The target is an ester cyclase from Actinomycetes.

Target sequence: MGLDNKTAARRVLEEVFPANDQEALRDLVSDQFVNHEAPEGTPPGLQGITMFMDILNRAFSDQHWEIHDVIAEGDKVVIRCTHSGVHTGEYFGLPASGRRFAYKQMHILRMADGKGAEHWAVRDDATLMRQLTA

Starting minibinder sequence: MSELEYAYYYLKYKFNYVKNLIKKVKESGSLKDLEALINEFEQLAKDFKEVAKHFKGDKEKELKELEKKSREIVKELKKVAQ

Here is the predicted structure of the unmutated complex.
């Protein structure tokens, strides 16, 4: 496996996404990235995950991914985490509420050549939506 | 990416995201949630129309088609709400 697939995967959530760091994302995610959780119409590859990162940073401020577990086997890395922030922008039709949120996520990343190549996830979206609309 | 390019992709993403909620909202039986969906598709139609003005060719045609689809979905959801 790459030198430290756990470290690369952890950095995407802990450092890159909260900072909306598009250059760092390019260094950690393959141009050929496949996101199985992406809605229809999402641009393919790196462009799609970059767009999603930007969507989150426009909708939420003070974002943090608290990592609870990072587990690696073969070319897969599994991350259990809590995503938190403040709802300060429009999010899929919901106007900014000013509310703080925190919800659970599980991610599986397939790693290739030291970069994230493929992604699956489960997000507790029901909790998020309940918190943003409470 | 530019603000115009962002708007193009975000509106398509939002349309598909909201469209995927239709089944769940219908099954929930919640009139409040159904009315919220109707309002979202009405807003999407307006946004597609506005953003389409800034594009030419295939992207313009695509955005106008999504405007039309959004208005069609509004009509169908209003029948369900009756």
């Amino acid at each position: 496996m790459g030198l430290d697939n756990k470290t690369a995967a952890r950095r995407v959530l802990e450092e890159v996404f909260p900072a909306n760091d598009q250059e760092a994302l390019r260094d950690l995610v393959s141009d050929q990235f496949v996101n199985h959780e992406a809605p229809e119409g999402t641009p393919p590859g790196l462009q799609g995950i970059t767009m999603f990162m930007d969507i989150l940073n426009r909708a939420f401020s003070d974002q943090h991914w608290e990592i609870h577990d990072v587990i690696a086997e073969g070319d897969k890395v599994v991350i259990r985490c809590t995503h938190s922030g403040v709802h300060t922008g429009e999010y899929f039709g919901l106007p900014a509420s000013g509310r703080r949120f925190a919800y659970k996520q599980m991610h599986i990343l397939r790693m290739a050549d030291g970069k994230g190549a493929e992604h699956w996830a489960v997000r507790d979206d029901a909790t998020l939506m309940r918190q943003l609309t409470a | 990416m530019s603000e115009l390019e962002y708007a193009y992709y975000y509106l398509k993403y939002k349309f598909n995201y909201v469209k995927n909620l239709i089944k769940k909202v219908k099954e929930s039986g919640s009139l409040k949630d159904l009315e919220a969906l109707i309002n979202e598709f009405e807003q999407l139609a307006k946004d597609f129309k506005e953003v389409a003005k800034h594009f030419k060719g295939d992207k313009e045609k695509e955005l106008k088609e999504l405007e039309k689809k959004s208005r069609e979905i509004v009509k169908e959801l209003k029948k369900v709400a009756q």

Every structure and binding outcome here comes from computation rather than experiment.

## M1E and E3A

What happens if M1E and E3A alter the binder's N-terminus? The design is expected to be a far weaker binder than the start, which remains our reference. Originally, Met1 grazes the target's Gln47 and Met51, and Glu3 forms a salt bridge with target Arg58. The variant cannot be placed reliably. Alanine cannot make that bridge, but either mutation could be responsible.

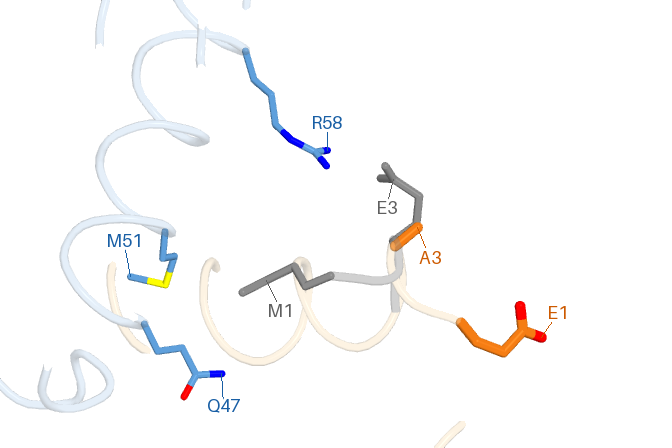
M1E and E3A overlaid on the reference pose near Gln47, Met51 and Arg58, with old side chains gray, new ones orange and target residues blue. Each close-up shows one of several predicted models, with close polar atoms joined by dashes; the discussion ignores those that don't recur across predictions.

## Y6D and Y13L

Can helix 1 trade two rings for smaller side chains, through Y6D and Y13L? A much weaker binder is expected. In the reference, Tyr6 lies against target Asp54, Ile55 and Arg58, while Tyr13 meets the target's nonpolar Pro39, Met51, Phe52, Ile55 and Phe92. No dependable pose emerges, perhaps because too much packing surface is removed.

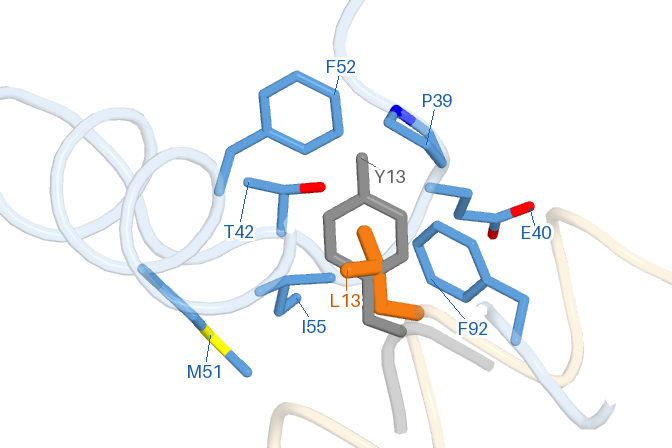
Y13L among target Pro39, Met51, Phe52, Ile55 and Phe92.

## E3Q

Does removing one charge with E3Q matter? Yes, this design is expected to be a weaker binder. Glutamine is about the size of glutamate but cannot form its salt bridge with target Arg58. That attraction may help seat the starting design, although the variant's placement is uncertain.

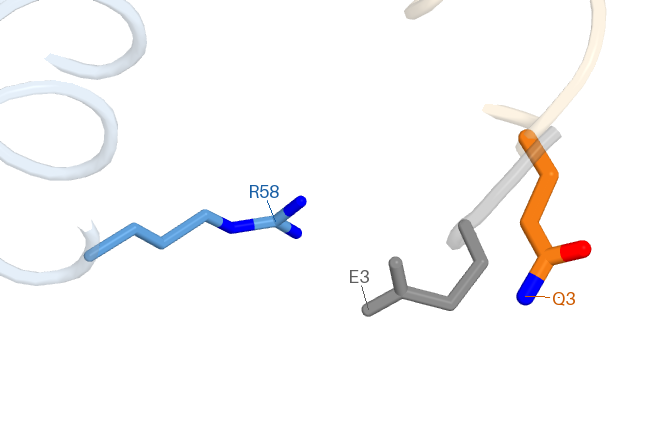
E3Q beside target Arg58.

## Y6P and K14L

How does helix 1 respond to Y6P with K14L? We expect a far weaker binder, with no trustworthy pose. Proline removes the Tyr6 ring from target Asp54, Ile55 and Arg58, and tends to disrupt helices. Leucine cannot reproduce Lys14's salt bridge to target Glu90. The pair does not separate these effects.

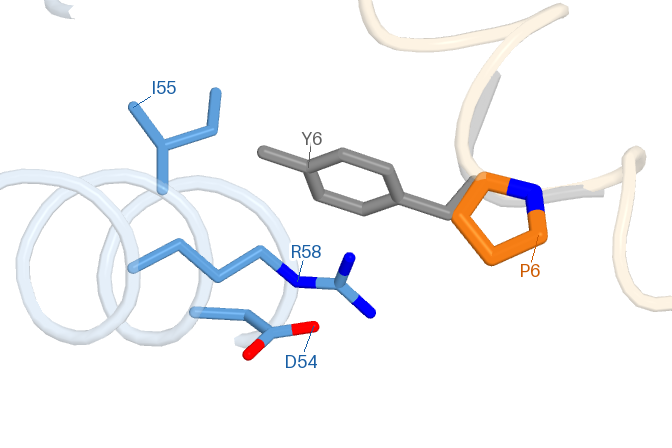
Y6P overlaid on the reference pose near target Asp54, Ile55 and Arg58.

## Y13M

What if Y13M puts a flexible side chain in the middle of helix 1? The design is expected to be a far stronger binder and becomes the reference. Met13 keeps tyrosine's contacts with target Pro39, Met51, Ile55 and Phe92, leaves Phe52, and adds Gly41 and Thr42. Methionine probably adapts to this largely nonpolar patch better than a rigid ring with a polar tip.

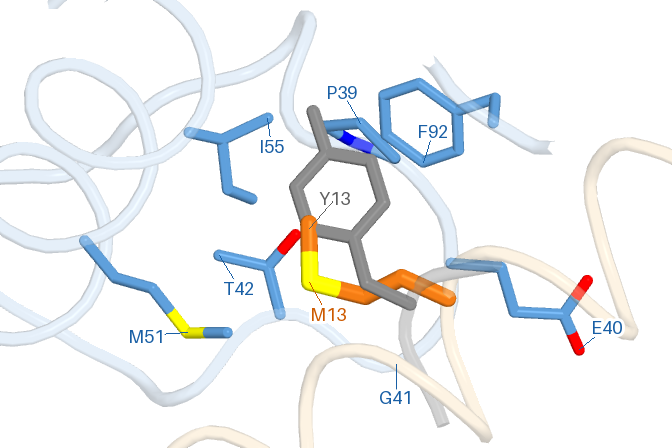
Y13M among target Pro39, Gly41, Thr42, Met51, Ile55 and Phe92.

## Y10F and M13T

Where do Y10F and M13T together take us? To what is expected to be a much weaker binder, whose pose is unresolved. Phenylalanine lacks the hydroxyl that lets Tyr10 hydrogen-bond to target Glu90 and the Phe92 backbone. Threonine is probably too short to fill Met13's space, so both mutations could contribute.

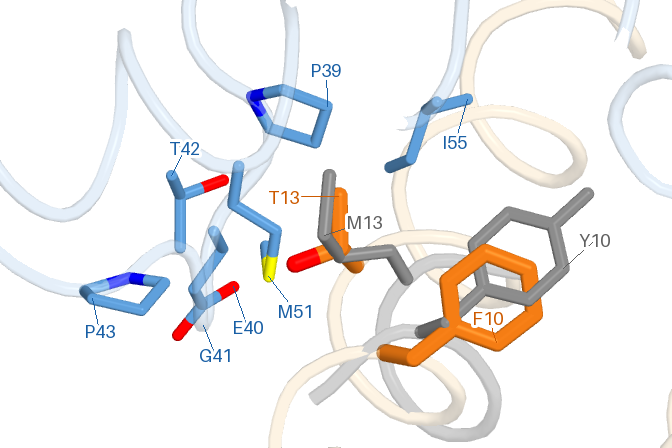
M13T and Y10F near target Pro39, Thr42, Met51 and Ile55.

## M13N

Would a polar amide, M13N, suit this site? The expectation is a far weaker binder. Asn13 hydrogen-bonds to target Thr42 but gives up methionine's packing. Met1 also loses target Gln47, and Tyr6 loses target Met51. A hydrogen bond apparently cannot repay the lost nonpolar contact.

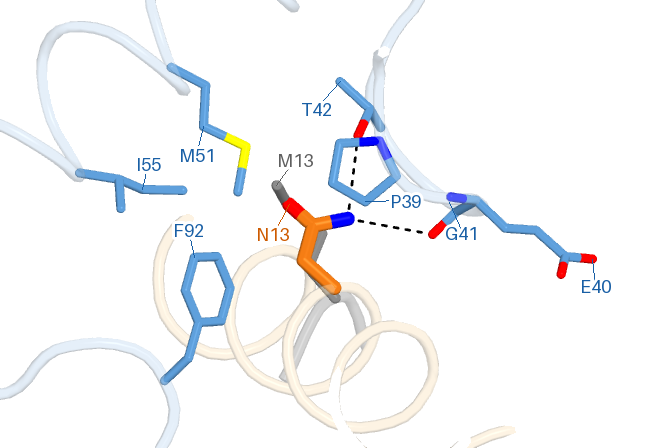
M13N near target Pro39, Thr42, Met51, Ile55 and Phe92.

## Y10F and N16H

What about pairing Y10F with N16H, farther along helix 1? This design is expected to be a weaker binder. Phe10 still touches target Ile55 and Phe92, without tyrosine's hydrogen bonds. His16 stays against target Glu40 but loses asparagine's bond to its backbone. Elsewhere, Glu3's salt bridge disappears, and Tyr6 trades contact with target Ile55 for a hydrogen bond to Asp54. The net loss of polar contacts may explain the decline.

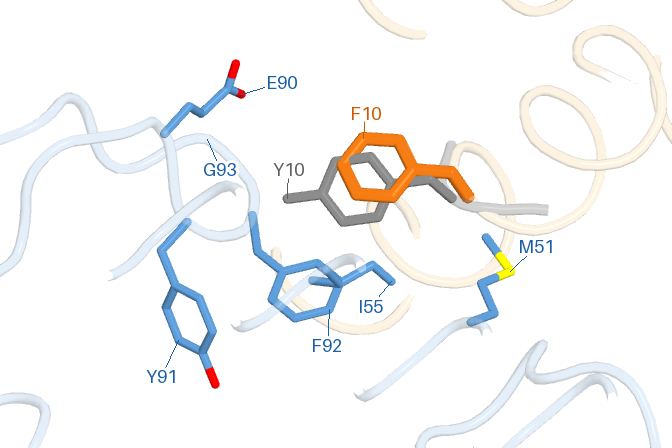
Y10F near target Ile55, Glu90 and Phe92.

## Y6M

Does methionine also suit position 6, as Y6M? Here it is expected to give a far weaker binder. In the current reference, Tyr6 rests against target Met51, Ile55 and Arg58. Met6 keeps the nonpolar partners but misses Arg58, suggesting that the ring's reach toward this polar edge matters.

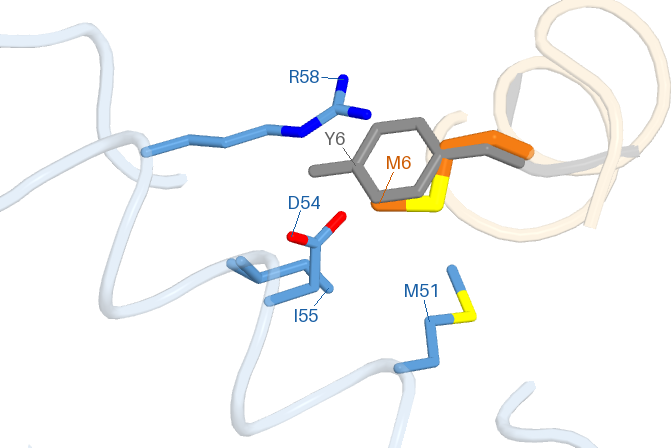
Y6M beside target Met51, Asp54, Ile55 and Arg58.

## Y17F and E40Y

What follows from Y17F on helix 1 and E40Y on helix 2? The design is expected to be a comparable binder, so the reference stays. Phe17 touches target Phe92 as Tyr17 does. The binder's Glu40 meets target Gly93, whereas Tyr40 lies against both Phe92 and Gly93 and hydrogen-bonds to their backbones. The contacts do not explain why this brings no gain.

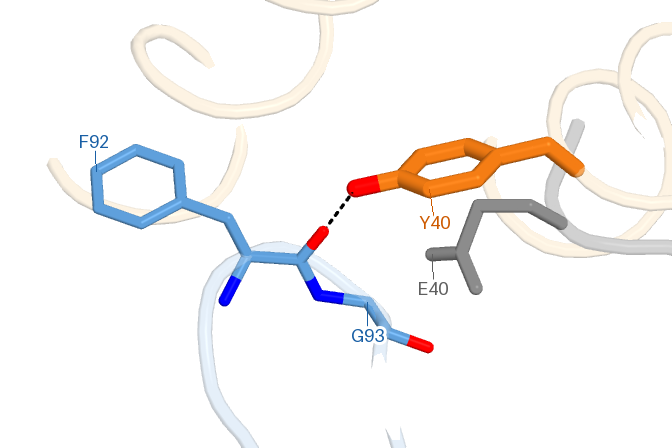
E40Y beside target Phe92 and Gly93.

## Y10E and K12S

How do Y10E and K12S fare? A much weaker binder is expected. Glu10 touches target Met51 and forms a salt bridge with Arg58, abandoning tyrosine's hold on Ile55, Glu90 and Phe92. Glu3 loses its own bridge, while Tyr6 leaves target Ile55 and hydrogen-bonds to Asp54 and Arg58. Ser12, like lysine, only skims target Glu40 and Gly41. The contacts change most at position 10, though neither mutation is isolated.

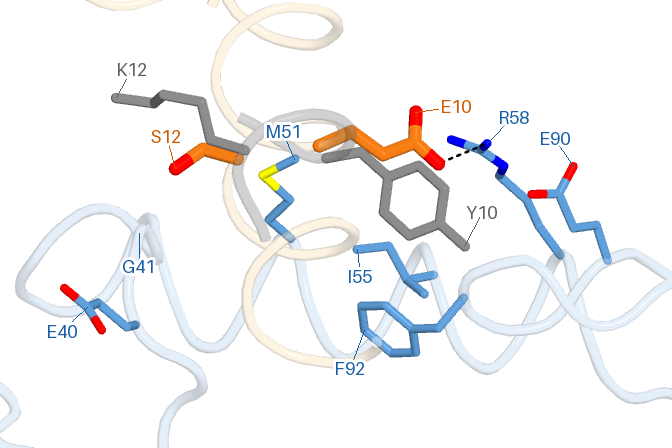
Y10E and K12S with target Glu40, Gly41, Met51, Arg58, Glu90 and Phe92.

## Y10F

What does Y10F do alone? It is expected to make a far weaker binder. The ring still meets target Ile55 and Phe92, but the hydrogen bonds to Glu90 and the Phe92 backbone are gone. Since only a hydroxyl differs, those bonds appear central. Why the drop is milder alongside N16H is unclear.

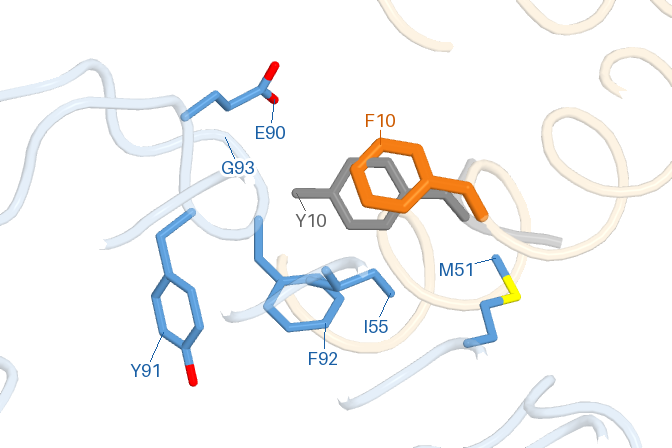
Y10F with target Ile55, Glu90, Tyr91 and Phe92.

## Y6L

Can leucine stand in for tyrosine through Y6L? We expect a much weaker binder. Leu6 retains target Met51 and Arg58 but loses Ile55. Methionine keeps that very contact and also fares poorly, so no single missing partner explains both. Perhaps this site needs a long side chain with a polar end.

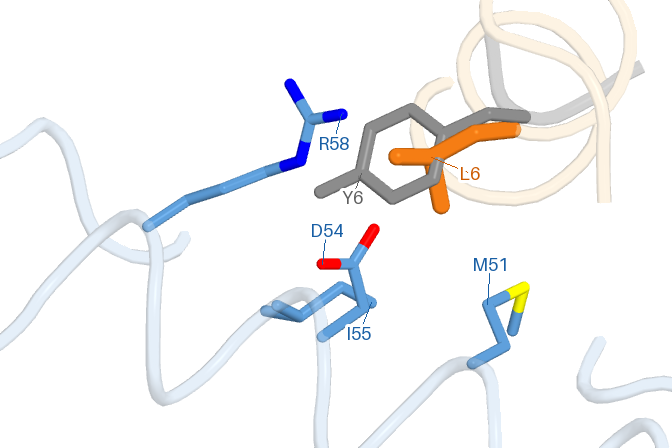
Y6L near target Met51, Asp54, Ile55 and Arg58.

## L31K

Does adding a charge to helix 2 with L31K change anything? The design is expected to be about as strong a binder as the reference, and is not carried forward. Neither leucine nor lysine makes lasting contact with the target here, which probably explains the indifference.

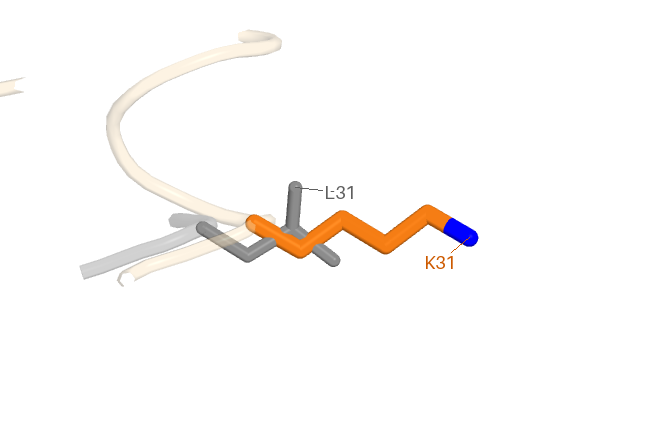
L31K, with no target residue close enough to be drawn.

## K14A and D33E

What comes of K14A on helix 1 with D33E on helix 2? A stronger binder is expected, and both mutations enter the reference. Ala14 gives up lysine's salt bridge to target Glu90 but stays against Phe92. Glu33 reaches target Arg130, whereas the shorter aspartate has no stable partner.

Other contacts shift too. Tyr6 exchanges target Ile55 for a hydrogen bond to Asp54, Lys12 replaces Met13 against target Gly41, and Tyr17 gains target Tyr91. Glu3's salt bridge is lost, so neither bridge seems indispensable. Either mutation might drive the gain.

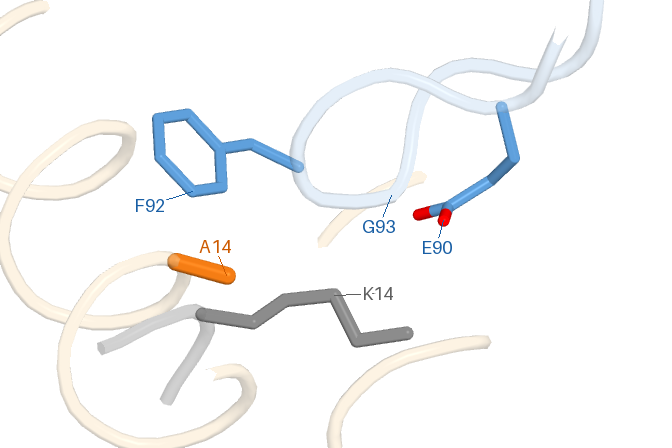
K14A near target Glu90, Phe92 and Gly93.

## E33M and E40I

What if E33M and E40I replace two acids on helix 2 with nonpolar residues? This design is expected to be a stronger binder and takes over as the reference. Met33 keeps target Arg130 and adds Met129. Ile40 meets target Gly93 and Leu94, just as the binder's Glu40 does beforehand. Nonpolar side chains plausibly suit these greasy neighbors better, though the credit belongs to the pair.

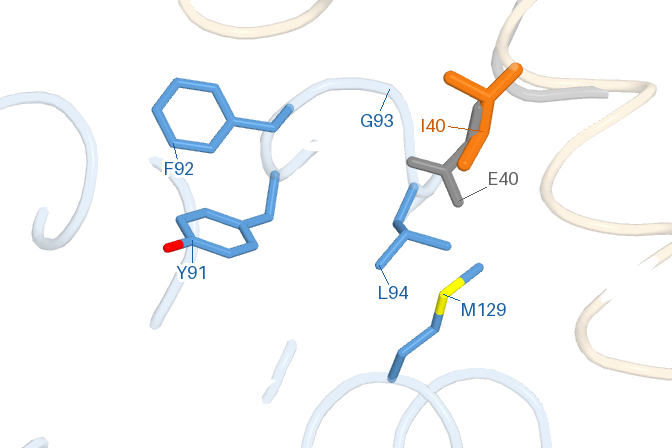
E40I near target Phe92, Gly93, Leu94 and Met129.

## Y6R and Y9F

How do Y6R and Y9F compare with the reference? We expect a binder of similar strength, and neither mutation is kept. Arg6 turns tyrosine's hydrogen bond to target Asp54 into a salt bridge, but loses Met51 and sits against the like-charged Arg58. These effects may cancel. Phe9 preserves Tyr9's contacts with target Pro43 and Met51, suggesting that the ring does the work there.

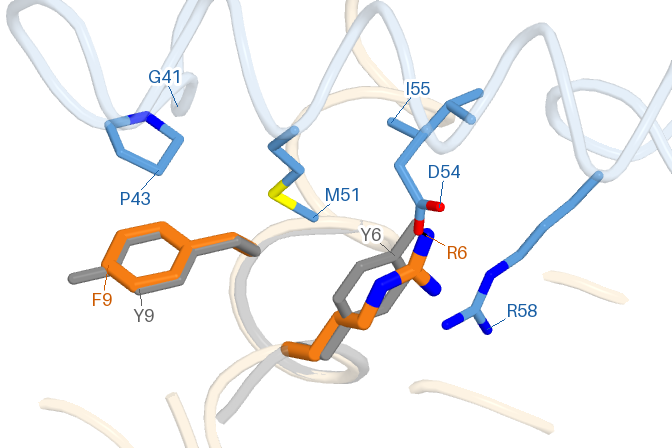
Y6R and Y9F with target Pro43, Met51, Asp54 and Arg58.

## What the target wants

The best design overall carries Y13M, K14A, D33M and E40I, and is expected to be a far stronger binder than the start, with a confidently predicted interface.

Final sequence: MSELEYAYYYLKMAFNYVKNLIKKVKESGSLKMLEALINIFEQLAKDFKEVAKHFKGDKEKELKELEKKSREIVKELKKVAQ

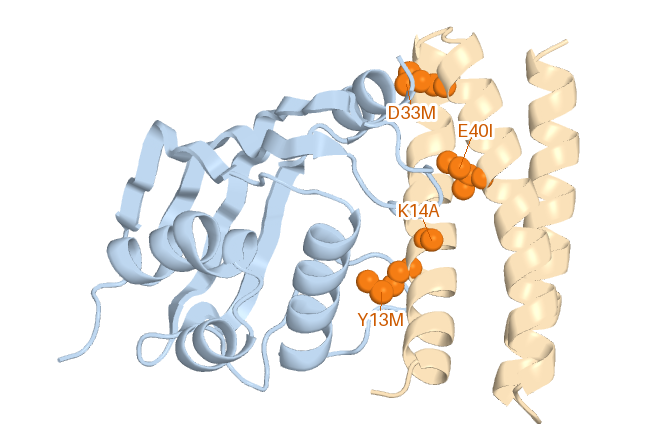
The final complex, with the target pale blue, the binder pale orange and side chains that differ from the start as orange spheres.

The predictions favor an interface anchored by binder positions 6, 10 and 13. Position 13 prefers flexible, nonpolar methionine against target Pro39, Met51, Ile55 and Phe92. Position 10 needs tyrosine, whose hydroxyl bonds to target Glu90 and the Phe92 backbone. Position 6 favors tyrosine near target Asp54 and Arg58, with arginine tolerated alongside Y9F. On the evidence of paired mutations, a small Ala14 is favored too, as are nonpolar Met33 and Ile40 facing target Met129 and Leu94, respectively.

The predictions argue against short polar residues at binder position 13, methionine or leucine at position 6, and removing Tyr10's hydroxyl. An added salt bridge or hydrogen bond does not by itself promise stronger predicted binding, especially when it costs existing packing.